Nanobody substitutions against a Treponema winged helix protein

The site on this winged helix DNA-binding domain-containing protein from Treponema poses a problem of mixed chemistry. Its helices, loop and strands place hydrophobic side chains among glutamates, lysines, arginines and exposed backbone. A binder has to cover the nonpolar surface while compensating for the water it strips from the polar groups.

The target sequence, which may be one domain of the protein: MSIPDNTETSFDHRLIDEQLSSRLRLAVMSVLIGCEKIEFTLLREKVNATDGNLTAHCKKLENAGYLKVEKLFVNRKPLTLYSVTDEGRKAVKNYIKQLTSLIE

The starting nanobody (VHH): QVQLVESGGGMVQPGGSLRLSCAASGFDVRFRSMSWVRRAPGKGPEWVSTIEWGRGITYYADSVKGRFTISRDNAKNTLYLQMNSLKPEDTALYYCARVLLFLRSGIEFPYWGQGTQVTVSS

The structures are predictions, and every outcome is inferred from them without any measurement. Numbering is sequential along each chain and follows no antibody scheme. All substitutions lie in the binder's loops, CDR1 to CDR3, and each trial is compared with the parent sequence, meaning the best design so far.

1. Arg32Lys in CDR1 and Phe102Ile in CDR3 lower predicted affinity. In the parent sequence, Arg32 forms a salt bridge with target Glu36, while Phe102 lies against target Cys35, Ile38 and Lys46. The variant cannot be placed reliably on the target, so its contacts are unknown, and the starting design is retained.

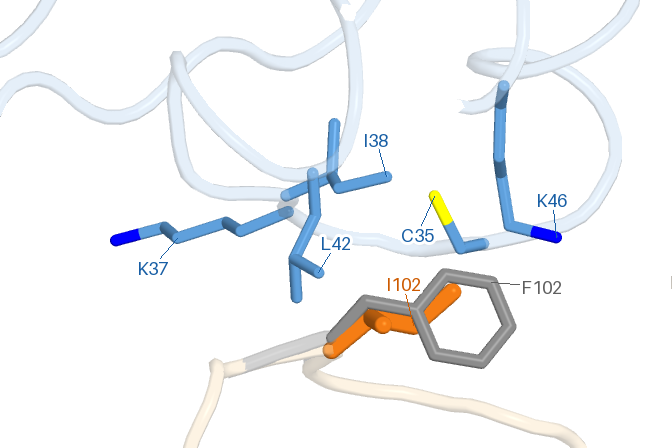
Phe102Ile is shown near target Cys35, Ile38 and Lys46, with the old side chain gray, the new one orange and target residues blue. In every panel, a dashed line is a polar contact in that particular model; the description keeps to bonds found in a majority of the models.

2. With Phe31Ile in CDR1 and Val99Leu in CDR3, the modelled interface deteriorates. Binder Phe31 rests against target Ile33 and Lys93, whereas Val99 only grazes target Gly34 to Glu36. The new pose is too uncertain to explain the loss, and neither substitution is kept.

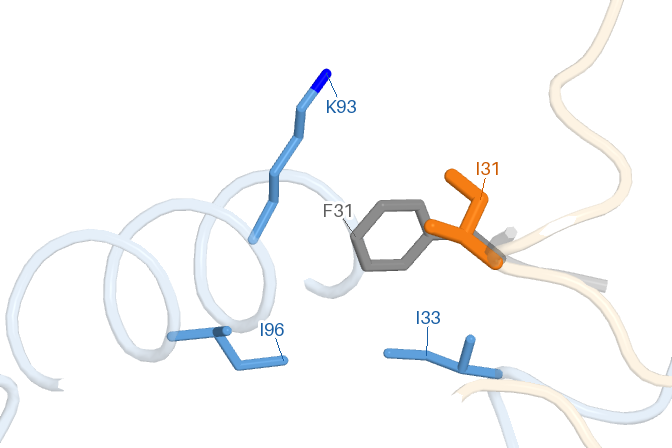
Phe31Ile is shown with target Ile33, Lys93 and Ile96.

3. Ser33Phe in CDR1 and Pro110Ser in CDR3 improve the modelled interface, and both are carried forward. Binder position 33 gives up a side-chain hydrogen bond to target Gly34 but keeps its backbone bond and packing there. A few neighbouring contacts also go, including those of binder Phe31 and Arg32 that bond to or pack against target Arg89. Binder position 110 has no stable contact before or after, so covering surface with the new ring is a plausible but unisolated cause.

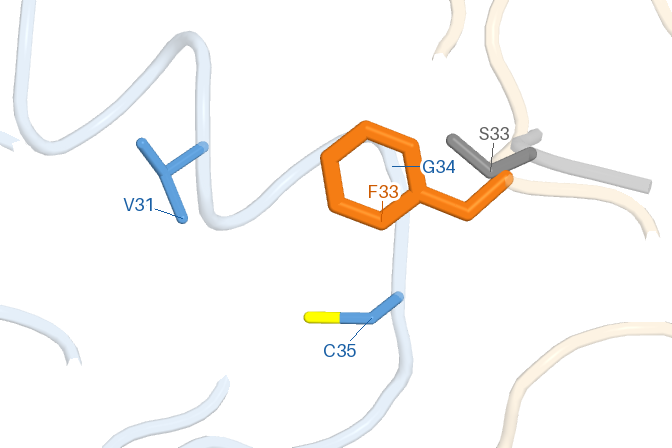
Ser33Phe is shown with target Val31, Gly34 and Cys35.

4. Phe102Trp in CDR3 gives higher predicted affinity and joins the parent sequence. The backbone hydrogen bonds to target Lys37 and Glu39 persist, while packing shifts from target Cys35 and Ile38 to Ile38, Leu42 and Lys46. Target Lys46 also gains a salt bridge with binder Glu52 and a hydrogen bond with binder Tyr59. The larger indole probably spans the space between strand and helix better, and may hold the lysine where polar partners can reach it.

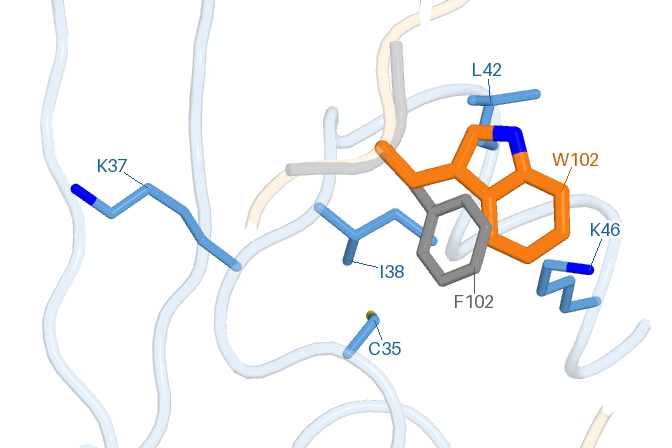
Phe102Trp is shown among target Cys35, Ile38, Leu42 and Lys46.

5. Trp53Met in CDR2 and Trp102Tyr in CDR3 make predicted affinity much lower and are dropped. Binder Trp53 covers target Ser30 and Ile33 and hydrogen-bonds to the Ser30 backbone. Methionine, whose side chain cannot donate that bond, makes no lasting contact. Binder Tyr102 keeps the partners that tryptophan had, so the contacts point to position 53, although the smaller ring at 102 may also cost something.

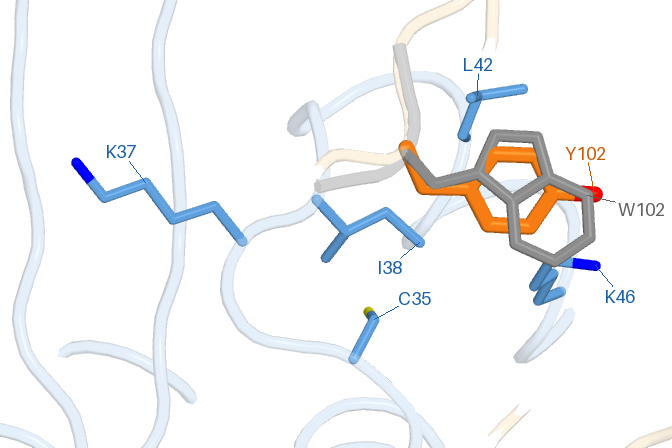
Trp102Tyr is shown with target Ile38, Leu42 and Lys46.

6. Arg32Tyr in CDR1 causes the modelled interface to deteriorate sharply. The arginine lies along target Glu36 and forms a salt bridge with it, whereas tyrosine merely brushes target Gly34. Binder Arg104 also loses its packing against target Leu42. At this stage the charge pair appears to outweigh any repulsion from nearby target Arg89, and arginine stays.

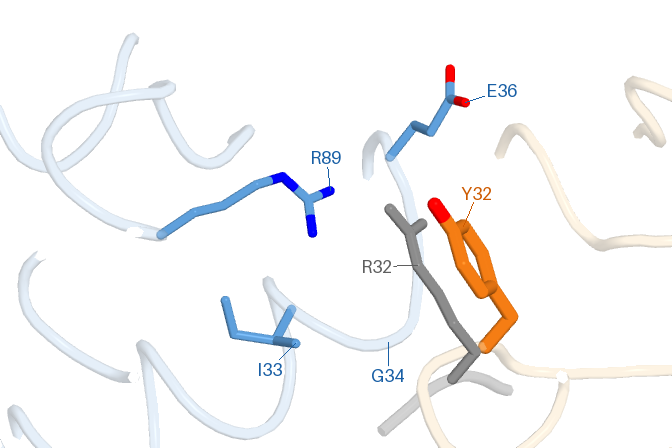
Arg32Tyr is shown with target Ile33, Gly34, Glu36 and Arg89.

7. Arg32Leu in CDR1 together with Leu100Asp in CDR3 gives much lower predicted affinity. Binder Leu32 loses the salt bridge to target Glu36, and Asp100 puts a negative charge beside that same glutamate, despite adding a backbone hydrogen bond to it. Lost attraction and new repulsion may both contribute, and the parent sequence stands.

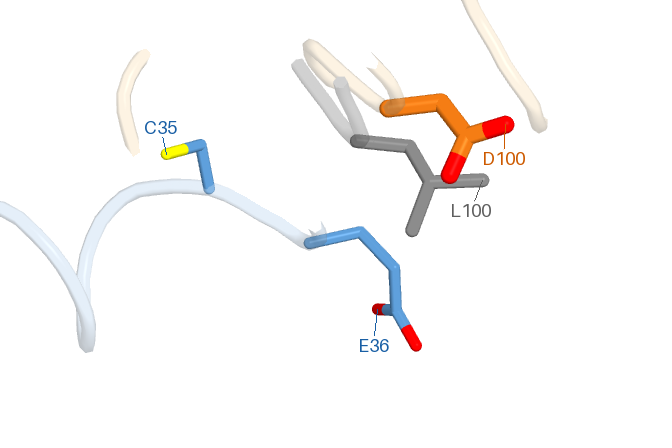
Leu100Asp is shown beside target Cys35 and Glu36.

8. With Phe33Thr alone in CDR1, the modelled interface deteriorates greatly. The phenylalanine now spreads over target Val31, Gly34 and Cys35, but threonine reaches only Gly34. Since the backbone hydrogen bond survives, reduced packing is the likely cause. Glycine has no side chain and leaves room that a broad ring can fill. Binder Phe33 is retained.

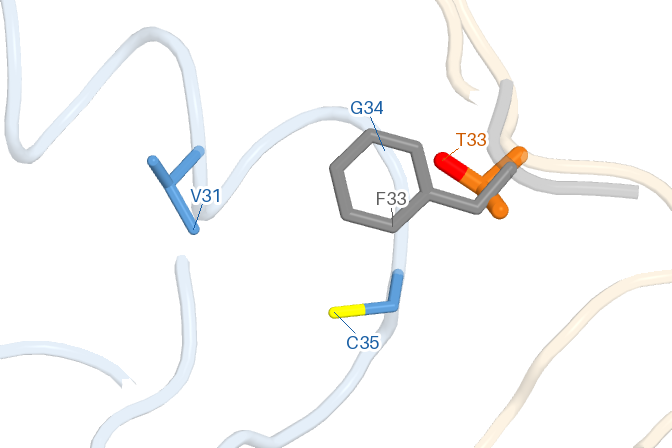
Phe33Thr is shown with target Val31, Gly34 and Cys35.

9. Leu100Gly and Leu101Ile, neighbours in CDR3, raise predicted affinity and both enter the parent sequence. Binder Gly100 gives up packing against target Glu36 but forms backbone hydrogen bonds with both Glu36 and Lys37, where leucine held only Lys37. Binder Ile101 stays against target Lys37 and leaves Leu81. Glycine's flexibility and isoleucine's preference for extended backbone may ease pairing with the target strand, though their effects are not separated here.

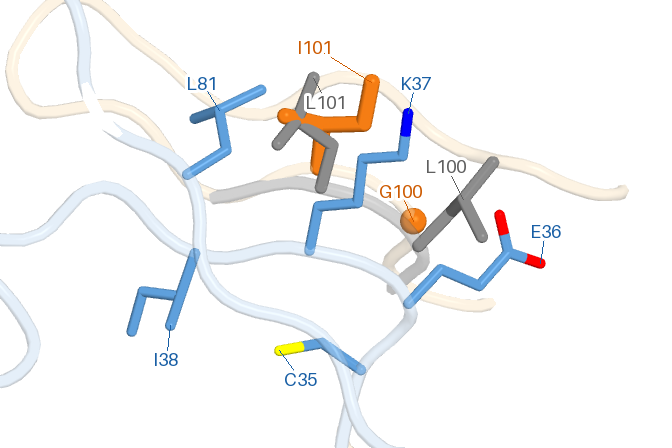
Leu100Gly and Leu101Ile are shown with target Glu36, Lys37 and Leu81.

10. After Ile101Leu and Arg104Tyr in CDR3, predicted affinity is far lower, and neither is kept. Binder Arg104 hydrogen-bonds to target Thr41 and forms a salt bridge with Glu45, and tyrosine replaces these with packing alone. Binder Leu101 regains target Leu81, but elsewhere binder Phe33 leaves target Cys35 and binder Glu52 loses its bridge to target Lys46. Either substitution could be responsible.

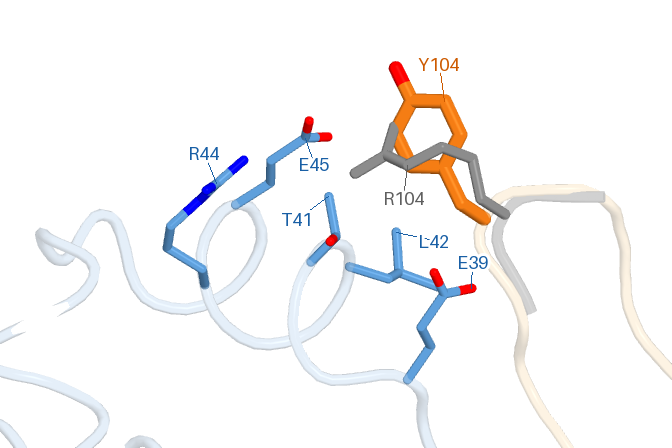
Arg104Tyr is shown with target Glu39, Thr41, Leu42, Arg44 and Glu45.

11. Phe33Tyr in CDR1 is paired with Trp53Ser in CDR2, and the modelled interface deteriorates. Binder Tyr33 holds target Gly34 but loses Val31 and Cys35. The small serine hardly reaches the target, whereas tryptophan covers target Ser30, Ile33 and Ile96. Both positions shed nonpolar contact, which probably explains the result, and the parent sequence is unchanged.

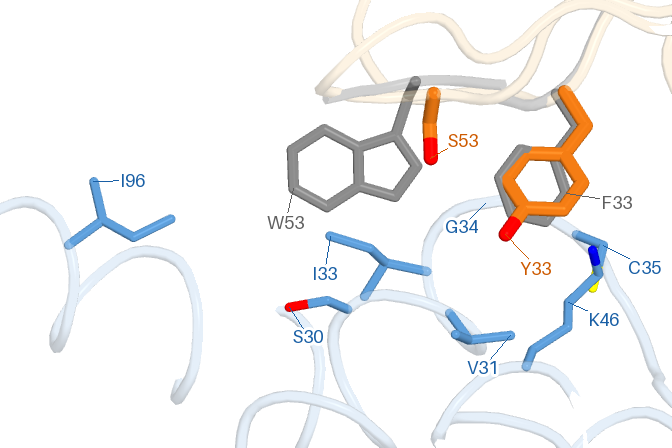
Phe33Tyr and Trp53Ser are shown with target Ser30, Val31, Ile33, Gly34, Cys35 and Ile96.

12. Combining Phe33Leu in CDR1 with Trp102Tyr in CDR3 lowers predicted affinity steeply, so both are discarded. Leucine is hydrophobic, yet it too misses target Val31 and Cys35, suggesting that shape matters here. Binder Tyr102 again keeps its partners, but it appears in both this loss and that of trial 5 and cannot be assumed harmless.

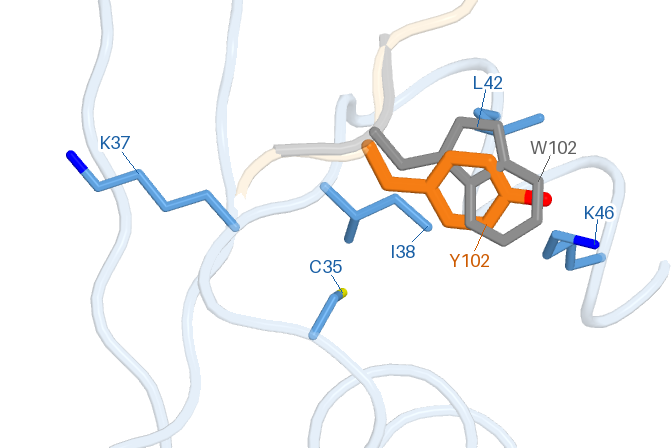
Trp102Tyr is shown among target Cys35, Lys37, Ile38, Leu42 and Lys46.

13. Val99Ile and Ile101Glu in CDR3 yield lower predicted affinity and are not adopted. Binder Ile99 gains packing against target Cys35, while Glu101 lies along target Lys37 without forming a salt bridge. Binder Phe33, Glu52 and Leu103 lose their interactions with target Cys35, Lys46 and Leu79, respectively. These indirect losses may outweigh the packing gained here and nearby.

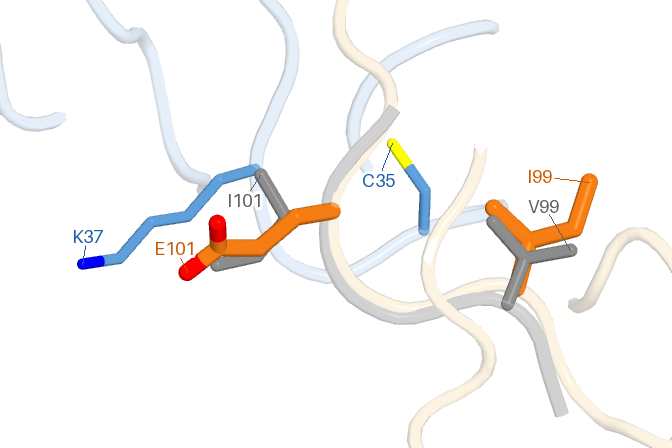
Val99Ile and Ile101Glu are shown with target Cys35 and Lys37.

14. With Tyr59Phe in CDR2 and Ile101Leu in CDR3, the modelled interface deteriorates severely, and the parent sequence stands. Removing the hydroxyl ends a marginal contact with target Lys46, and leucine again reaches target Leu81. As in trial 10, binder Phe33 loses target Cys35 and binder Glu52 loses its salt bridge. The recurrence suggests that leucine at 101 disturbs the wider fit, although it is never tested alone.

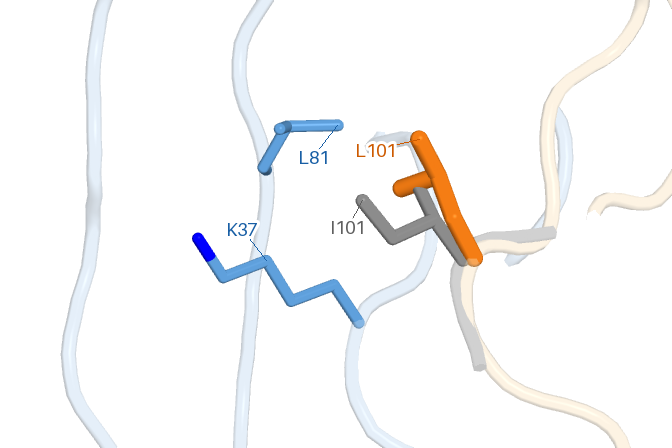
Ile101Leu is shown with target Lys37 and Leu81.

15. Phe33Tyr in CDR1 and Ile101Pro in CDR3 leave predicted affinity much lower and are dropped. No reliable pose emerges, so the fate of their packing against target Val31, Gly34, Cys35 and Lys37 is unknown. Proline restricts the backbone and could distort the paired stretch of CDR3, but this is only an inference.

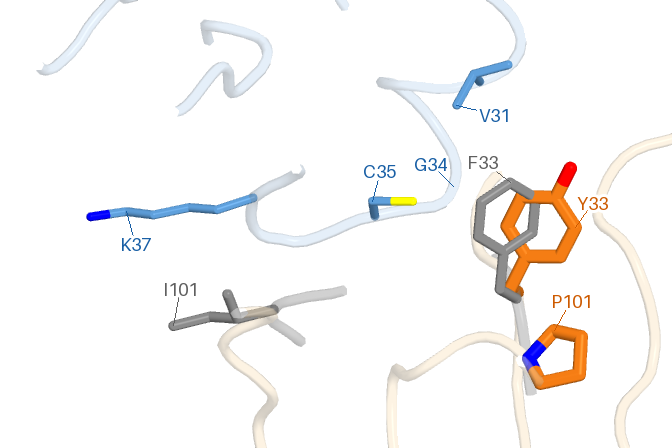
Phe33Tyr and Ile101Pro are shown with target Val31, Gly34, Cys35 and Lys37.

16. Phe31Thr in CDR1 and Val99Ser in CDR3 leave predicted affinity about the same and are not carried forward. Threonine surrenders the ring's packing against target Ile33 and Lys93. Serine gains a hydrogen bond to the target Gly34 backbone and settles against target Cys35 and Glu36. Among other shifts, binder Arg98 loses its salt bridge to target Glu36. Gains and losses seem to cancel.

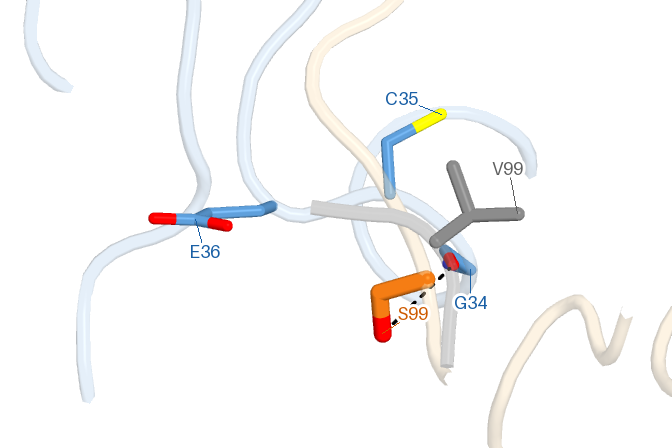
Val99Ser is shown with target Gly34, Cys35 and Glu36.

17. Phe33Leu in CDR1 comes with Ser110Ala in CDR3, and the modelled interface deteriorates sharply. Leucine retains only the backbone bond to target Gly34. Binder Ser110 by now hydrogen-bonds to target Glu36, which the alanine side chain cannot do. Both losses plausibly matter, and neither substitution is kept.

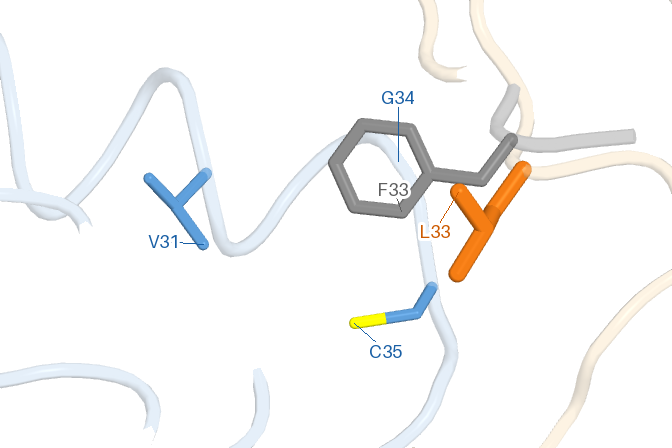
Phe33Leu is shown with target Val31, Gly34 and Cys35.

18. Tyr59Asn in CDR2 and Arg104Tyr in CDR3 give lower predicted affinity and are set aside. Binder Asn59 has no stable target contact. Binder Tyr104 lies against target Thr41, Leu42 and Glu45 and hydrogen-bonds to Glu45, but this probably falls short of arginine's salt bridge and its bonds to Thr41.

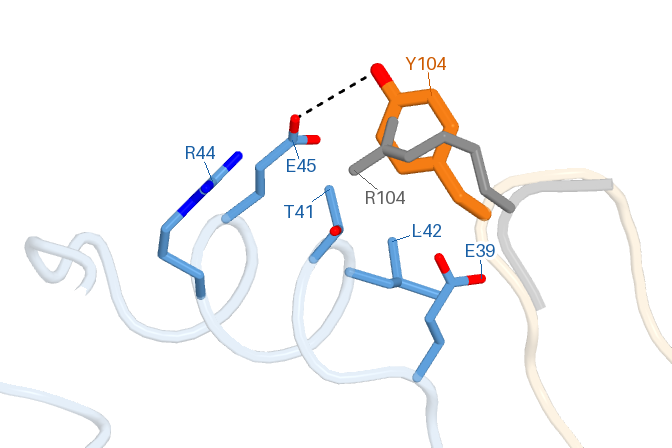
Arg104Tyr is shown beside target Thr41, Leu42 and Glu45.

The best design overall comes from trial 9 and carries Ser33Phe, Leu100Gly, Leu101Ile, Phe102Trp and Pro110Ser. Its predicted affinity is far higher than that of the start, and its interface is modelled with confidence.

Its sequence: QVQLVESGGGMVQPGGSLRLSCAASGFDVRFRFMSWVRRAPGKGPEWVSTIEWGRGITYYADSVKGRFTISRDNAKNTLYLQMNSLKPEDTALYYCARVGIWLRSGIEFSYWGQGTQVTVSS

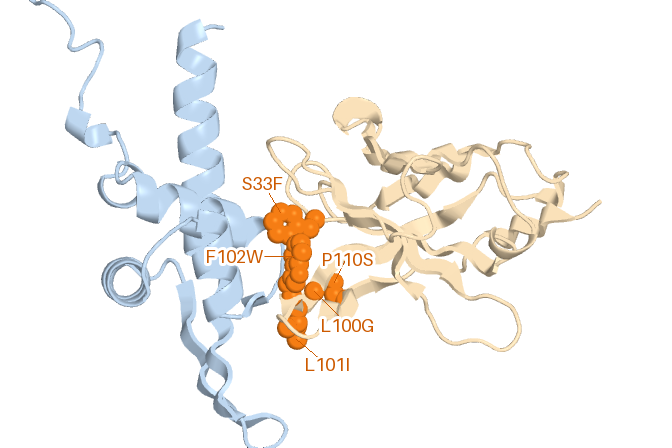
The whole final complex is shown with the target pale blue, the binder pale orange and the side chains that differ from the start as orange spheres.

Against this target, the predictions favor a CDR3 whose backbone pairs with target Glu36, Lys37 and Glu39, with glycine and isoleucine together at binder positions 100 and 101. They also favor large aromatic side chains around that pairing. Single substitutions support binder Phe33 over target Val31, Gly34 and Cys35, and binder Trp102 against target Ile38, Leu42 and Lys46. Paired substitutions suggest keeping binder Trp53 on target Ser30, Ile33 and Ile96.

At the polar positions, the favored design matches binder Arg104 with target Thr41 and Glu45, binder Glu52 with target Lys46, and binder Arg98 and Ser110 with target Glu36. Binder Arg32 is also preferred, although its earlier salt bridge is absent from the final model. The predictions weigh against shrinking the aromatic side chains at binder positions 33, 53 and 102 or replacing the arginines at 32 and 104. On the less certain evidence of paired substitutions, they also disfavor tyrosine at 33, an acidic residue at 100 or 101, and leucine or proline at 101.